Mutating a nanobody against an Acinetobacter DUF1311 protein

The target is a DUF1311 domain-containing protein from Acinetobacter: MRQKVIYSATLLVSSLLMSNTHAASFSCKAAKLKAEQKICYTLVLNDADVRLATTYQIVLHALPMGGRDAEKDQQFKWLKQRNACGSNTQCIQRAYQQRQQQLDLLLQERVLSHGPF

The starting nanobody, numbered sequentially rather than by an antibody scheme: QVQLQESGGGLVQAGGSLRLSCAASRSLDNMVFLNWYRQPPGMQRELVATIIFEDLLLYADSVKGRFTISRDRARNTVYLQMNSLKPEDTGVYYCNAMSFSMRSRTFTSYWGQGTQVTVSS

Here is the predicted structure of the unmutated complex.
């Protein structure tokens, strides 16, 4: 009789665990914006965030200090545009695709001339 | 953690071909860059070819159309096919793989020992 009570308590604890998906650029546990919440629960958007966030940080390494500050400002403006999509998956996906293309061009320009020494 | 070993270098006549191989001791799937560098005699090491994020291929202007970078994931190996070799392609060729930590925002870089390529006229 005592073992059945233990099993029931264990199942209740397990059912309360929330799925934690981390985007590379923000914590899903702290996500309050509609766009952030949508990114956390949509695999294609989460994958786009991982790729874009990694590309962005690498581009920052390849830029001189003044270029880094300008790129940080562009990233901040882009984040506002992405977040304005709300829960619209296609709007968010287009925002990631367009920004990824911009960052990929910067990476290509800088890697061959200023790449990892 | 990751050991890289180049092979396939040697002496070749101008216009000839060589295929360099870079065998890794572990999977390279977490690398953001897979690179071939070369160091010509008396010069600084220069980037020759790169695979970025497994899908973006870039080449130095001096080797475009003659060199091809590729990989075999199953064998943990990166290749450099070098065709139409010129004396100015002479140098030590190095394999390089780089991972990037989003947590620390730093690269970790792994280098091979280098393989000599000599192109005679």
């Amino acid at each position: 009789m005592r073992q059945k009570v233990i099993y029931s308590a264990t199942l209740l604890v397990s059912s309360l665990l929330m799925s934690n998906t981390h985007a590379a650029s923000f914590s899903c546990k702290a996500a309050k914006l509609k766009a952030e919440q949508k990114i956390c629960y949509t695999l294609v958007l989460n994958d786009a965030d991982v790729r874009l966030a990694t590309t962005y940080q690498i581009v920052l390494h390849a830029l001189p200090m003044g270029g880094r500050d300008a790129e940080k400002d562009q990233q901040f403006k882009w984040l506002k545009q992405r977040n304005a999509c709300g829960s619209n998956t296609q709007c968010i996906q287009r925002a990631y695709q367009q920004r990824q293309q911009q960052l990929d061009l910067l990476l290509q320009e800088r890697v061959l001339s200023h790449g990892p020494f | 953690q990751v050991q890289l070993q180049e092979s396939g270098g040697g002496l070749v006549q101008a216009g000839g071909s060589l295929r360099l191989s870079c065998a890794a001791s572990r999977s390279l799937d977490n690398m953001v860059f897979l690179n071939w560098y070369r160091q010509p005699p008396g010069m600084q090491r220069e980037l020759v070819a790169t695979i970025i994020f497994e899908d973006l291929l870039l080449y130095a202007d001096s080797v475009k159309g003659r060199f091809t970078i590729s990989r075999d994931r199953a064998r943990n190996t990166v290749y450099l096919q070098m065709n139409s070799l010129k004396p100015e392609d002479t140098g030590v060729y190095y394999c390089n793989a780089m991972s990037f930590s989003m947590r620390s925002r730093t690269f970790t870089s792994y280098w091979g020992q280098g393989t000599q390529v000599t192109v005679s006229s």

Every structure and affinity change described here is a computed prediction, with no experimental measurement behind it.

Trial 1. M98Q replaces a CDR3 methionine that only grazes the target's Pro116. Predicted affinity increases, and the variant becomes the incumbent. Gln98 rests against the target's last residue, Phe117, and hydrogen-bonds to its backbone. An amide probably suits this spot because it offers the polar backbone a partner that methionine cannot.

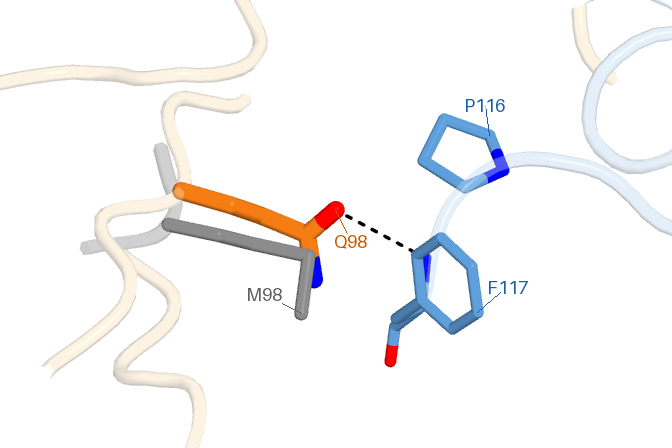
M98Q beside target Pro116 and Phe117, with the old side chain gray, the new one orange and target residues blue. Here and below, any dashes link polar atoms that lie close in one sampled model; the text goes by what most predictions agree on, which may be fewer bonds.

Trial 2. F100S removes a CDR3 ring that lies against Gln57, Ile58 and His61 on a target helix. Predicted affinity is much lower, so the incumbent stays. The variant has no reliable docked position. Serine is probably too small and polar to cover the helix surface as phenylalanine does.

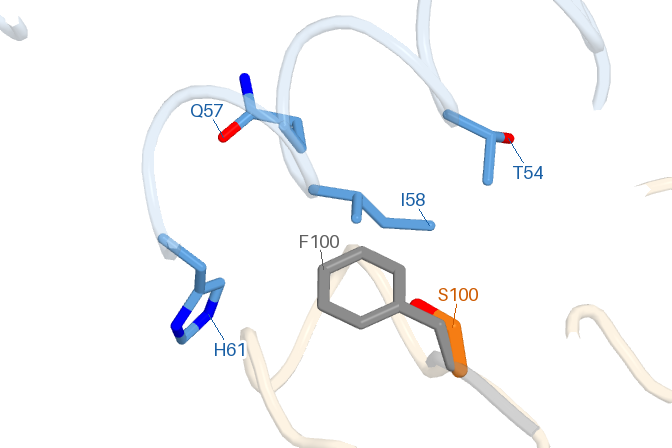
F100S laid onto the earlier design's pose, with target Thr54, Gln57, Ile58 and His61.

Trial 3. L58F changes a CDR2 leucine touching target Gln108, Val111 and Leu112, while R105H changes a CDR3 arginine that hydrogen-bonds to target Gln57 and makes a backbone hydrogen bond with His61. Predicted affinity decreases, and neither mutation is kept. Phe58 retains the leucine's partners, and His105 retains everything except the hydrogen bond to Gln57. That loss may contribute, but the two mutations cannot be judged separately.

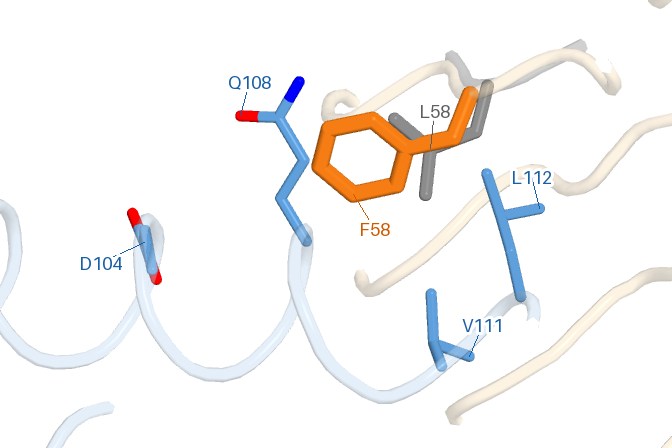
L58F with target Asp104, Gln108, Val111 and Leu112.

Trial 4. Two CDR2 mutations come together: I52F, where isoleucine touches target Val111, and L58I, where leucine touches target Gln108, Val111 and Leu112. Predicted affinity is higher, and both enter the incumbent. Phe52 reaches target Thr55, Ile58 and Leu107, while the binder's Ile58 holds on to Gln108 and Leu112. The larger ring plausibly fills a mostly nonpolar patch between two helical stretches, though either mutation could be responsible for the gain.

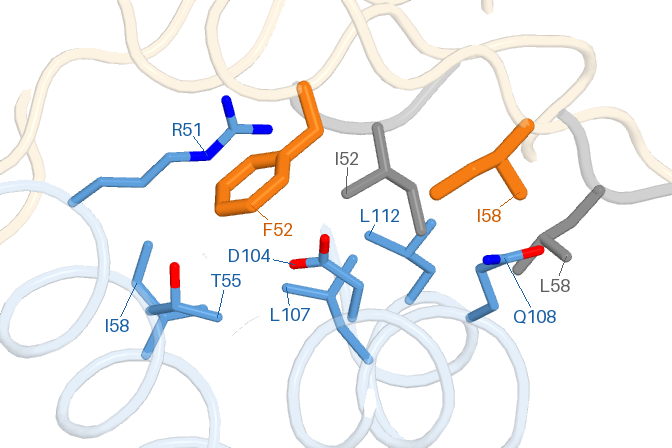
I52F and L58I with target residues including Thr55, Ile58, Leu107, Gln108 and Leu112.

Trial 5. R26F alters a CDR1 residue with no lasting target contact, I58G removes the side chain lying on target Gln108 and Leu112, and Q98S shortens the glutamine now resting on target Pro116. Predicted affinity falls sharply, leaving the incumbent in place. The nanobody shifts: Gly58 only brushes Leu112, Ser98 meets Phe117, and Phe26 still finds no partner. Binder Val32 and Phe33 also lose contacts. Stripping away the hydrophobic side chain at 58 is one likely cause.

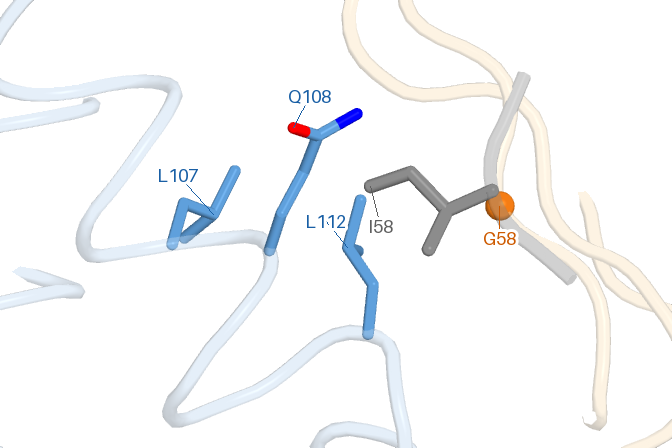
I58G with target Leu107, Gln108 and Leu112.

Trial 6. I58F enlarges the residue on target Gln108 and Leu112. F100Y adds a hydroxyl to the ring on target Gln57 and Ile58, and F107L replaces the CDR3 ring touching target Ile58, His61 and Phe117. Predicted affinity is essentially unchanged, and the incumbent is retained. In a shifted pose, Phe58 meets Leu112 and Ser113, Tyr100 meets Thr54 and Ile58, and Leu107 keeps only Phe117. These binder positions seem to tolerate other bulky side chains, although gains and losses could be cancelling.

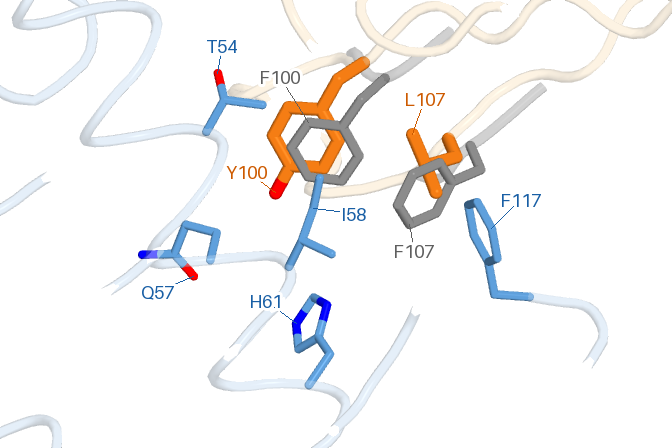
F100Y and F107L with target Thr54, Gln57, Ile58, His61 and Phe117.

Trial 7. F52I undoes the ring on target Thr55, Ile58 and Leu107. With it come Q98K, at the contact with target Pro116, and R105K, at the contact with target Gln57. Predicted affinity is far lower, and all three are discarded. Ile52 reaches only Leu107, and Lys98 hardly meets Phe117. Lys105 stays on Gln57 and makes a backbone hydrogen bond with His61. Thinner packing at 52 and 98 is the likelier explanation, though neither is tested alone here.

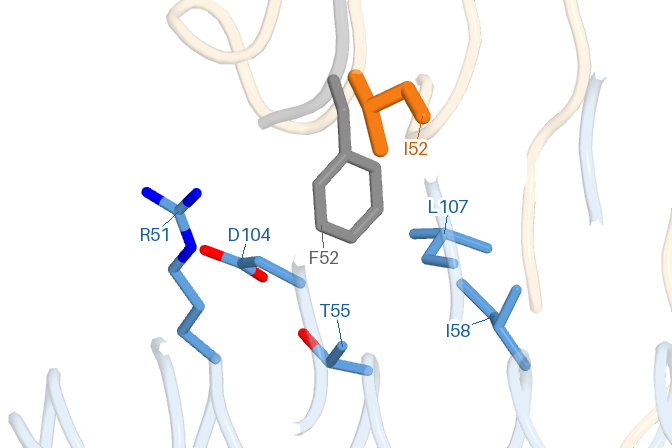
F52I with target residues including Thr55, Ile58 and Leu107.

Trial 8. Three CDR3 mutations face the same target helix: F100Y at the ring on Gln57 and Ile58, M102P at the methionine on Ala53, Thr54 and Gln57, and R105G at the arginine on Gln57. The result is a large decrease in predicted affinity, so the incumbent stands. Tyr100 lies on Thr54 and Gln57, Pro102 has no stable contact, and Gly105 just skims His61. Since tyrosine was tolerated in trial 6, suspicion falls on losing two long side chains. Proline and glycine may also reshape the loop.

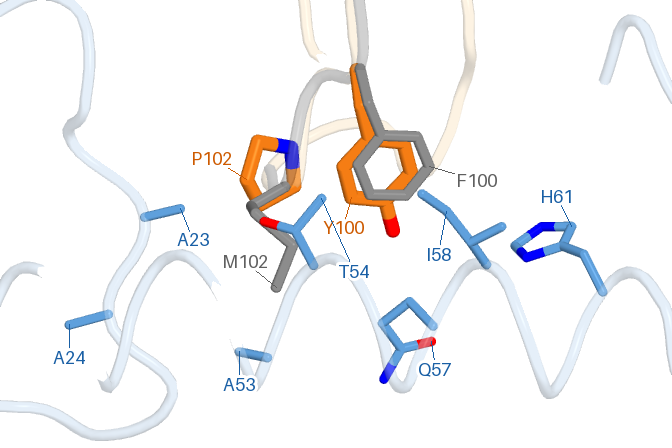
F100Y and M102P with target residues including Ala53, Thr54, Gln57 and Ile58.

Trial 9. F52H, F53N and L56Q put polar residues into CDR2. Beforehand, Phe52 covers target Thr55, Ile58 and Leu107, Phe53 covers Arg51 and Thr54, and Leu56 touches Asp104. Predicted affinity drops steeply, and none is carried forward. No dependable pose emerges, so there are no new contacts to inspect. Burying polar groups costs them their bonds to water, and this loop probably needs to stay largely hydrophobic.

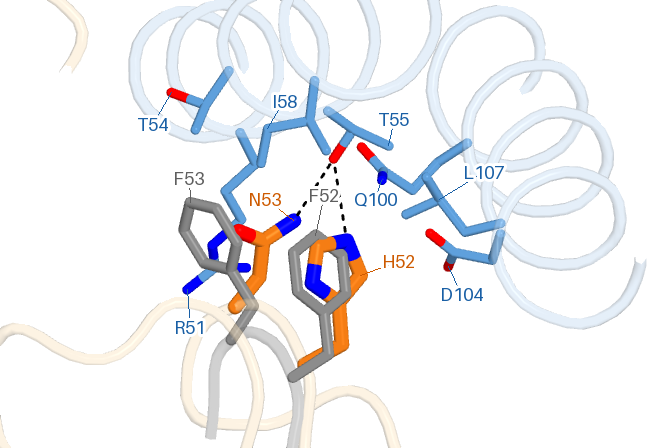
F52H and F53N with target residues including Arg51, Thr54, Thr55, Ile58 and Leu107.

Trial 10. S109G trims a CDR3 serine that has no consistent contact with the target. Predicted affinity stays about level, and the incumbent keeps its serine. Gly109 makes no steady contact either, which suggests that this side chain contributes little to the interface.

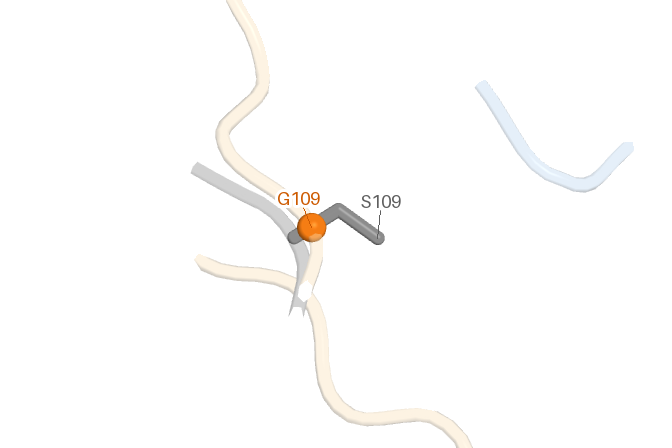
S109G, with no target residue near enough to be drawn.

Trial 11. T50V changes a CDR2 threonine at the edge of target Leu112, D55E lengthens the CDR2 aspartate that forms a salt bridge with target Arg51, and Q98W puts a large ring in place of the glutamine on target Pro116. Predicted affinity decreases greatly, and the set is dropped. Glu55 preserves the salt bridge, Val50 has no lasting contact, and Trp98 lies on Phe117. Binder Val32 and Phe100 both lose target Ile58, and binder Trp111 loses Pro116. Tryptophan's bulk may disturb the surrounding fit, but the contacts do not single out a cause.

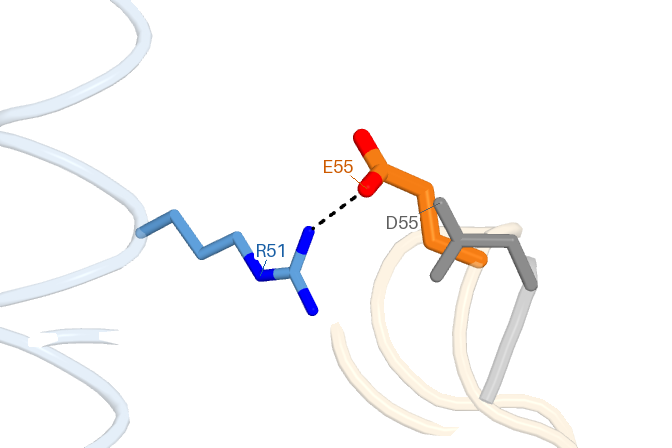
D55E with target Arg51.

Trial 12. F33L shrinks a CDR1 ring that spans target Ile58, Leu107, Leu112 and Phe117. F53T replaces the ring on target Arg51 and Thr54, and D55L removes the charge paired with Arg51. Predicted affinity is much lower, and the incumbent remains. The pose moves, leaving Leu33 with only Phe117 and Thr53 scarcely reaching Arg51. Leu55 touches that arginine but cannot form a salt bridge. Lost hydrophobic coverage and lost charge pairing could both contribute.

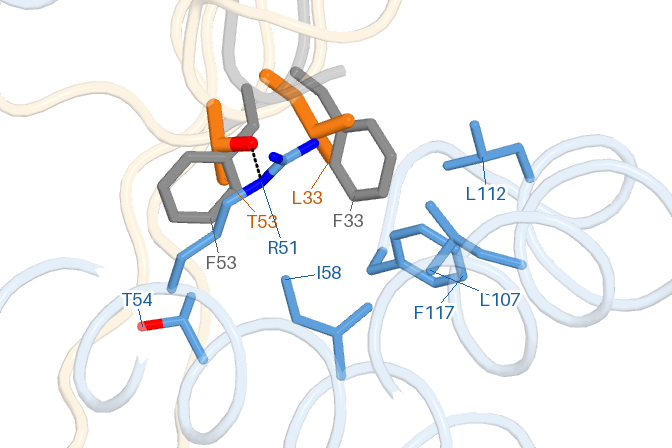
F33L and F53T with target Arg51, Thr54, Ile58, Leu107, Leu112 and Phe117.

Trial 13. F100S returns, now in an incumbent that carries Phe52 and Ile58, where Phe100 lies against target Gln57 and Ile58. Predicted affinity decreases, though less than in trial 2, and phenylalanine stays. This time a pose holds, with Ser100 only grazing Thr54, while binder Val32, Phe33 and Phe107 each lose a contact. The revised CDR2 may cushion the loss, but both single-mutation trials suggest that position 100 needs more bulk than serine provides.

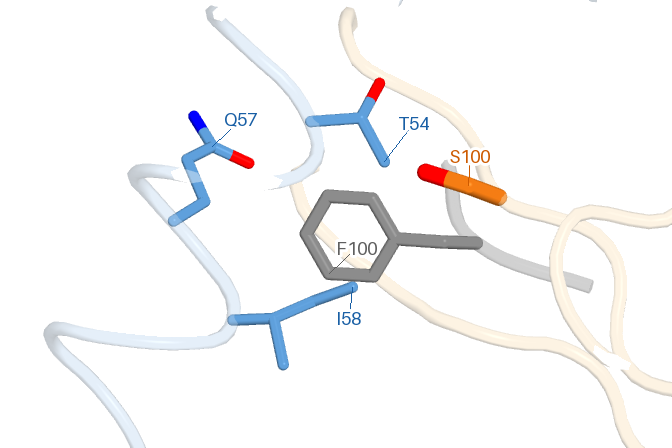
F100S with target Thr54, Gln57 and Ile58.

Trial 14. N30G alters a CDR1 residue without a stable target contact, F53L replaces the ring on target Arg51 and Thr54, and R105D reverses the charge of the residue on target Gln57. Predicted affinity increases, and all three join the incumbent. Gly30 stays clear of the target. Leu53 keeps both partners and adds a backbone hydrogen bond with Arg51, while Asp105 hydrogen-bonds to Gln57 and His61. Binder Met102 gains a backbone hydrogen bond with Gln57, and Gln98 regains its bond to the Phe117 backbone. A short carboxylate may suit these polar helix residues, though the gain belongs to the trio as a whole.

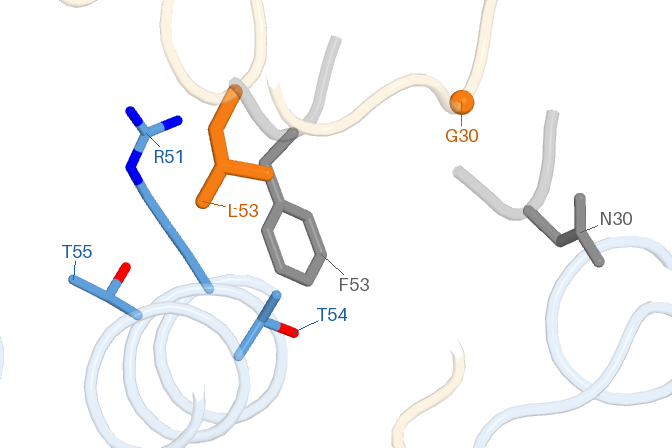
F53L and N30G with target Arg51, Thr54 and Thr55.

Trial 15. V32L, I58L and Y59L each introduce leucine. Val32 in CDR1 touches target Ile58; in CDR2, the binder's Ile58 touches Gln108, Val111 and Leu112, and Tyr59 lightly meets Leu112. Predicted affinity is far lower, so the incumbent is unchanged. The variant cannot be placed on the target with confidence, and contacts offer no explanation. Leucine occupied position 58 in the starting design, which points tentatively to crowding at 32 or lost loop support at 59.

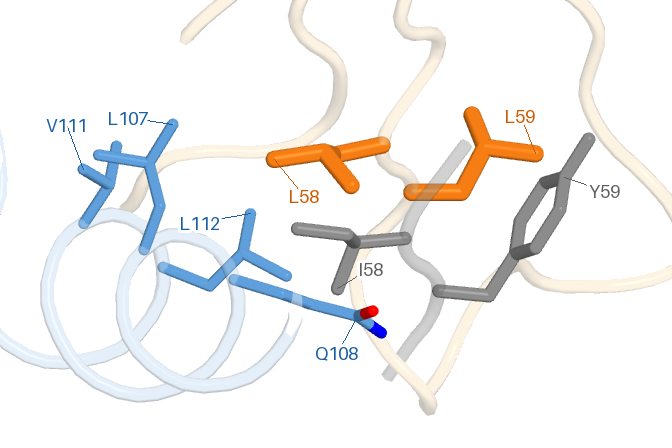
I58L and Y59L with target Leu107, Gln108, Val111 and Leu112.

Trial 16. L56Y enlarges the CDR2 leucine beside target Asp104, and F107S removes the ring on target Ile58, His61 and Phe117. Predicted affinity decreases sharply, and neither is adopted. The nanobody settles differently, with Tyr56 on Arg51 and Ser107 touching Phe117 and hydrogen-bonding to its backbone. Binder Phe33 and Leu47 lose Val111, and Leu53 loses its hydrogen bond with Arg51. New contacts, including those from framework Tyr37 to target Leu112, apparently fail to make up for the lost packing.

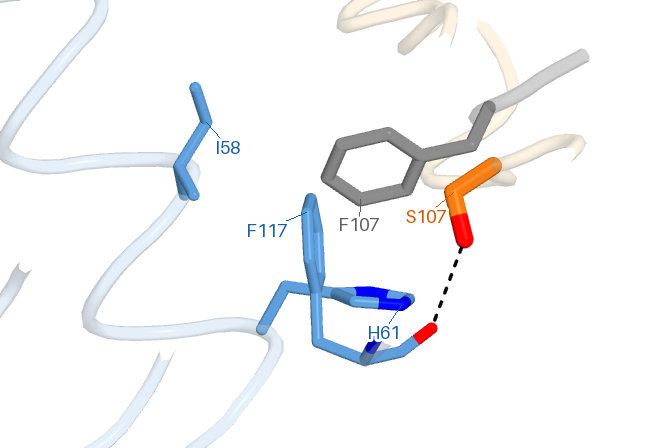
F107S with target Ile58, His61 and Phe117.

The best design is the incumbent from trial 14, carrying N30G, I52F, F53L, L58I, M98Q and R105D. Its interface is modelled with confidence, and its predicted affinity is much higher than that of the starting nanobody.

Final sequence: QVQLQESGGGLVQAGGSLRLSCAASRSLDGMVFLNWYRQPPGMQRELVATIFLEDLLIYADSVKGRFTISRDRARNTVYLQMNSLKPEDTGVYYCNAQSFSMRSDTFTSYWGQGTQVTVSS

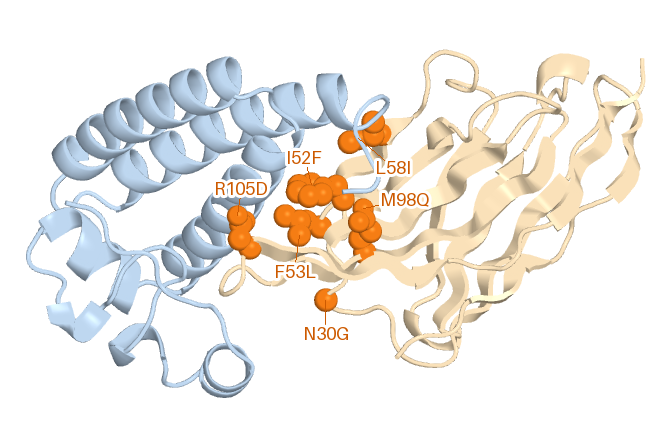
The final complex, with the target pale blue, the binder pale orange and side chains that differ from the start as orange spheres.

The predictions favor a binder that covers the target's hydrophobic surface around Ile58, Leu107, Val111, Leu112 and Phe117. In this nanobody, that means aromatic rings at 33, 52 and 100, a bulky nonpolar residue at 107, and aliphatic side chains at 32, 47 and 58. Leu53, Leu56 and Met102 extend the coverage along the target's helices. Around this core, the favored polar partners are an acid at 55 for target Arg51, aspartate at 105 for Gln57 and His61, and glutamine at 98 for the Phe117 backbone.

The predictions argue against shrinking the core residues to serine or glycine, making CDR2 broadly polar, or replacing the long side chain at 102 with proline. Even swaps among hydrophobic residues can unsettle the modelled pose. The evidence is clearest for choosing glutamine over methionine at 98 and phenylalanine over serine at 100, which were tested alone; the other preferences are inferred from contacts and grouped mutations.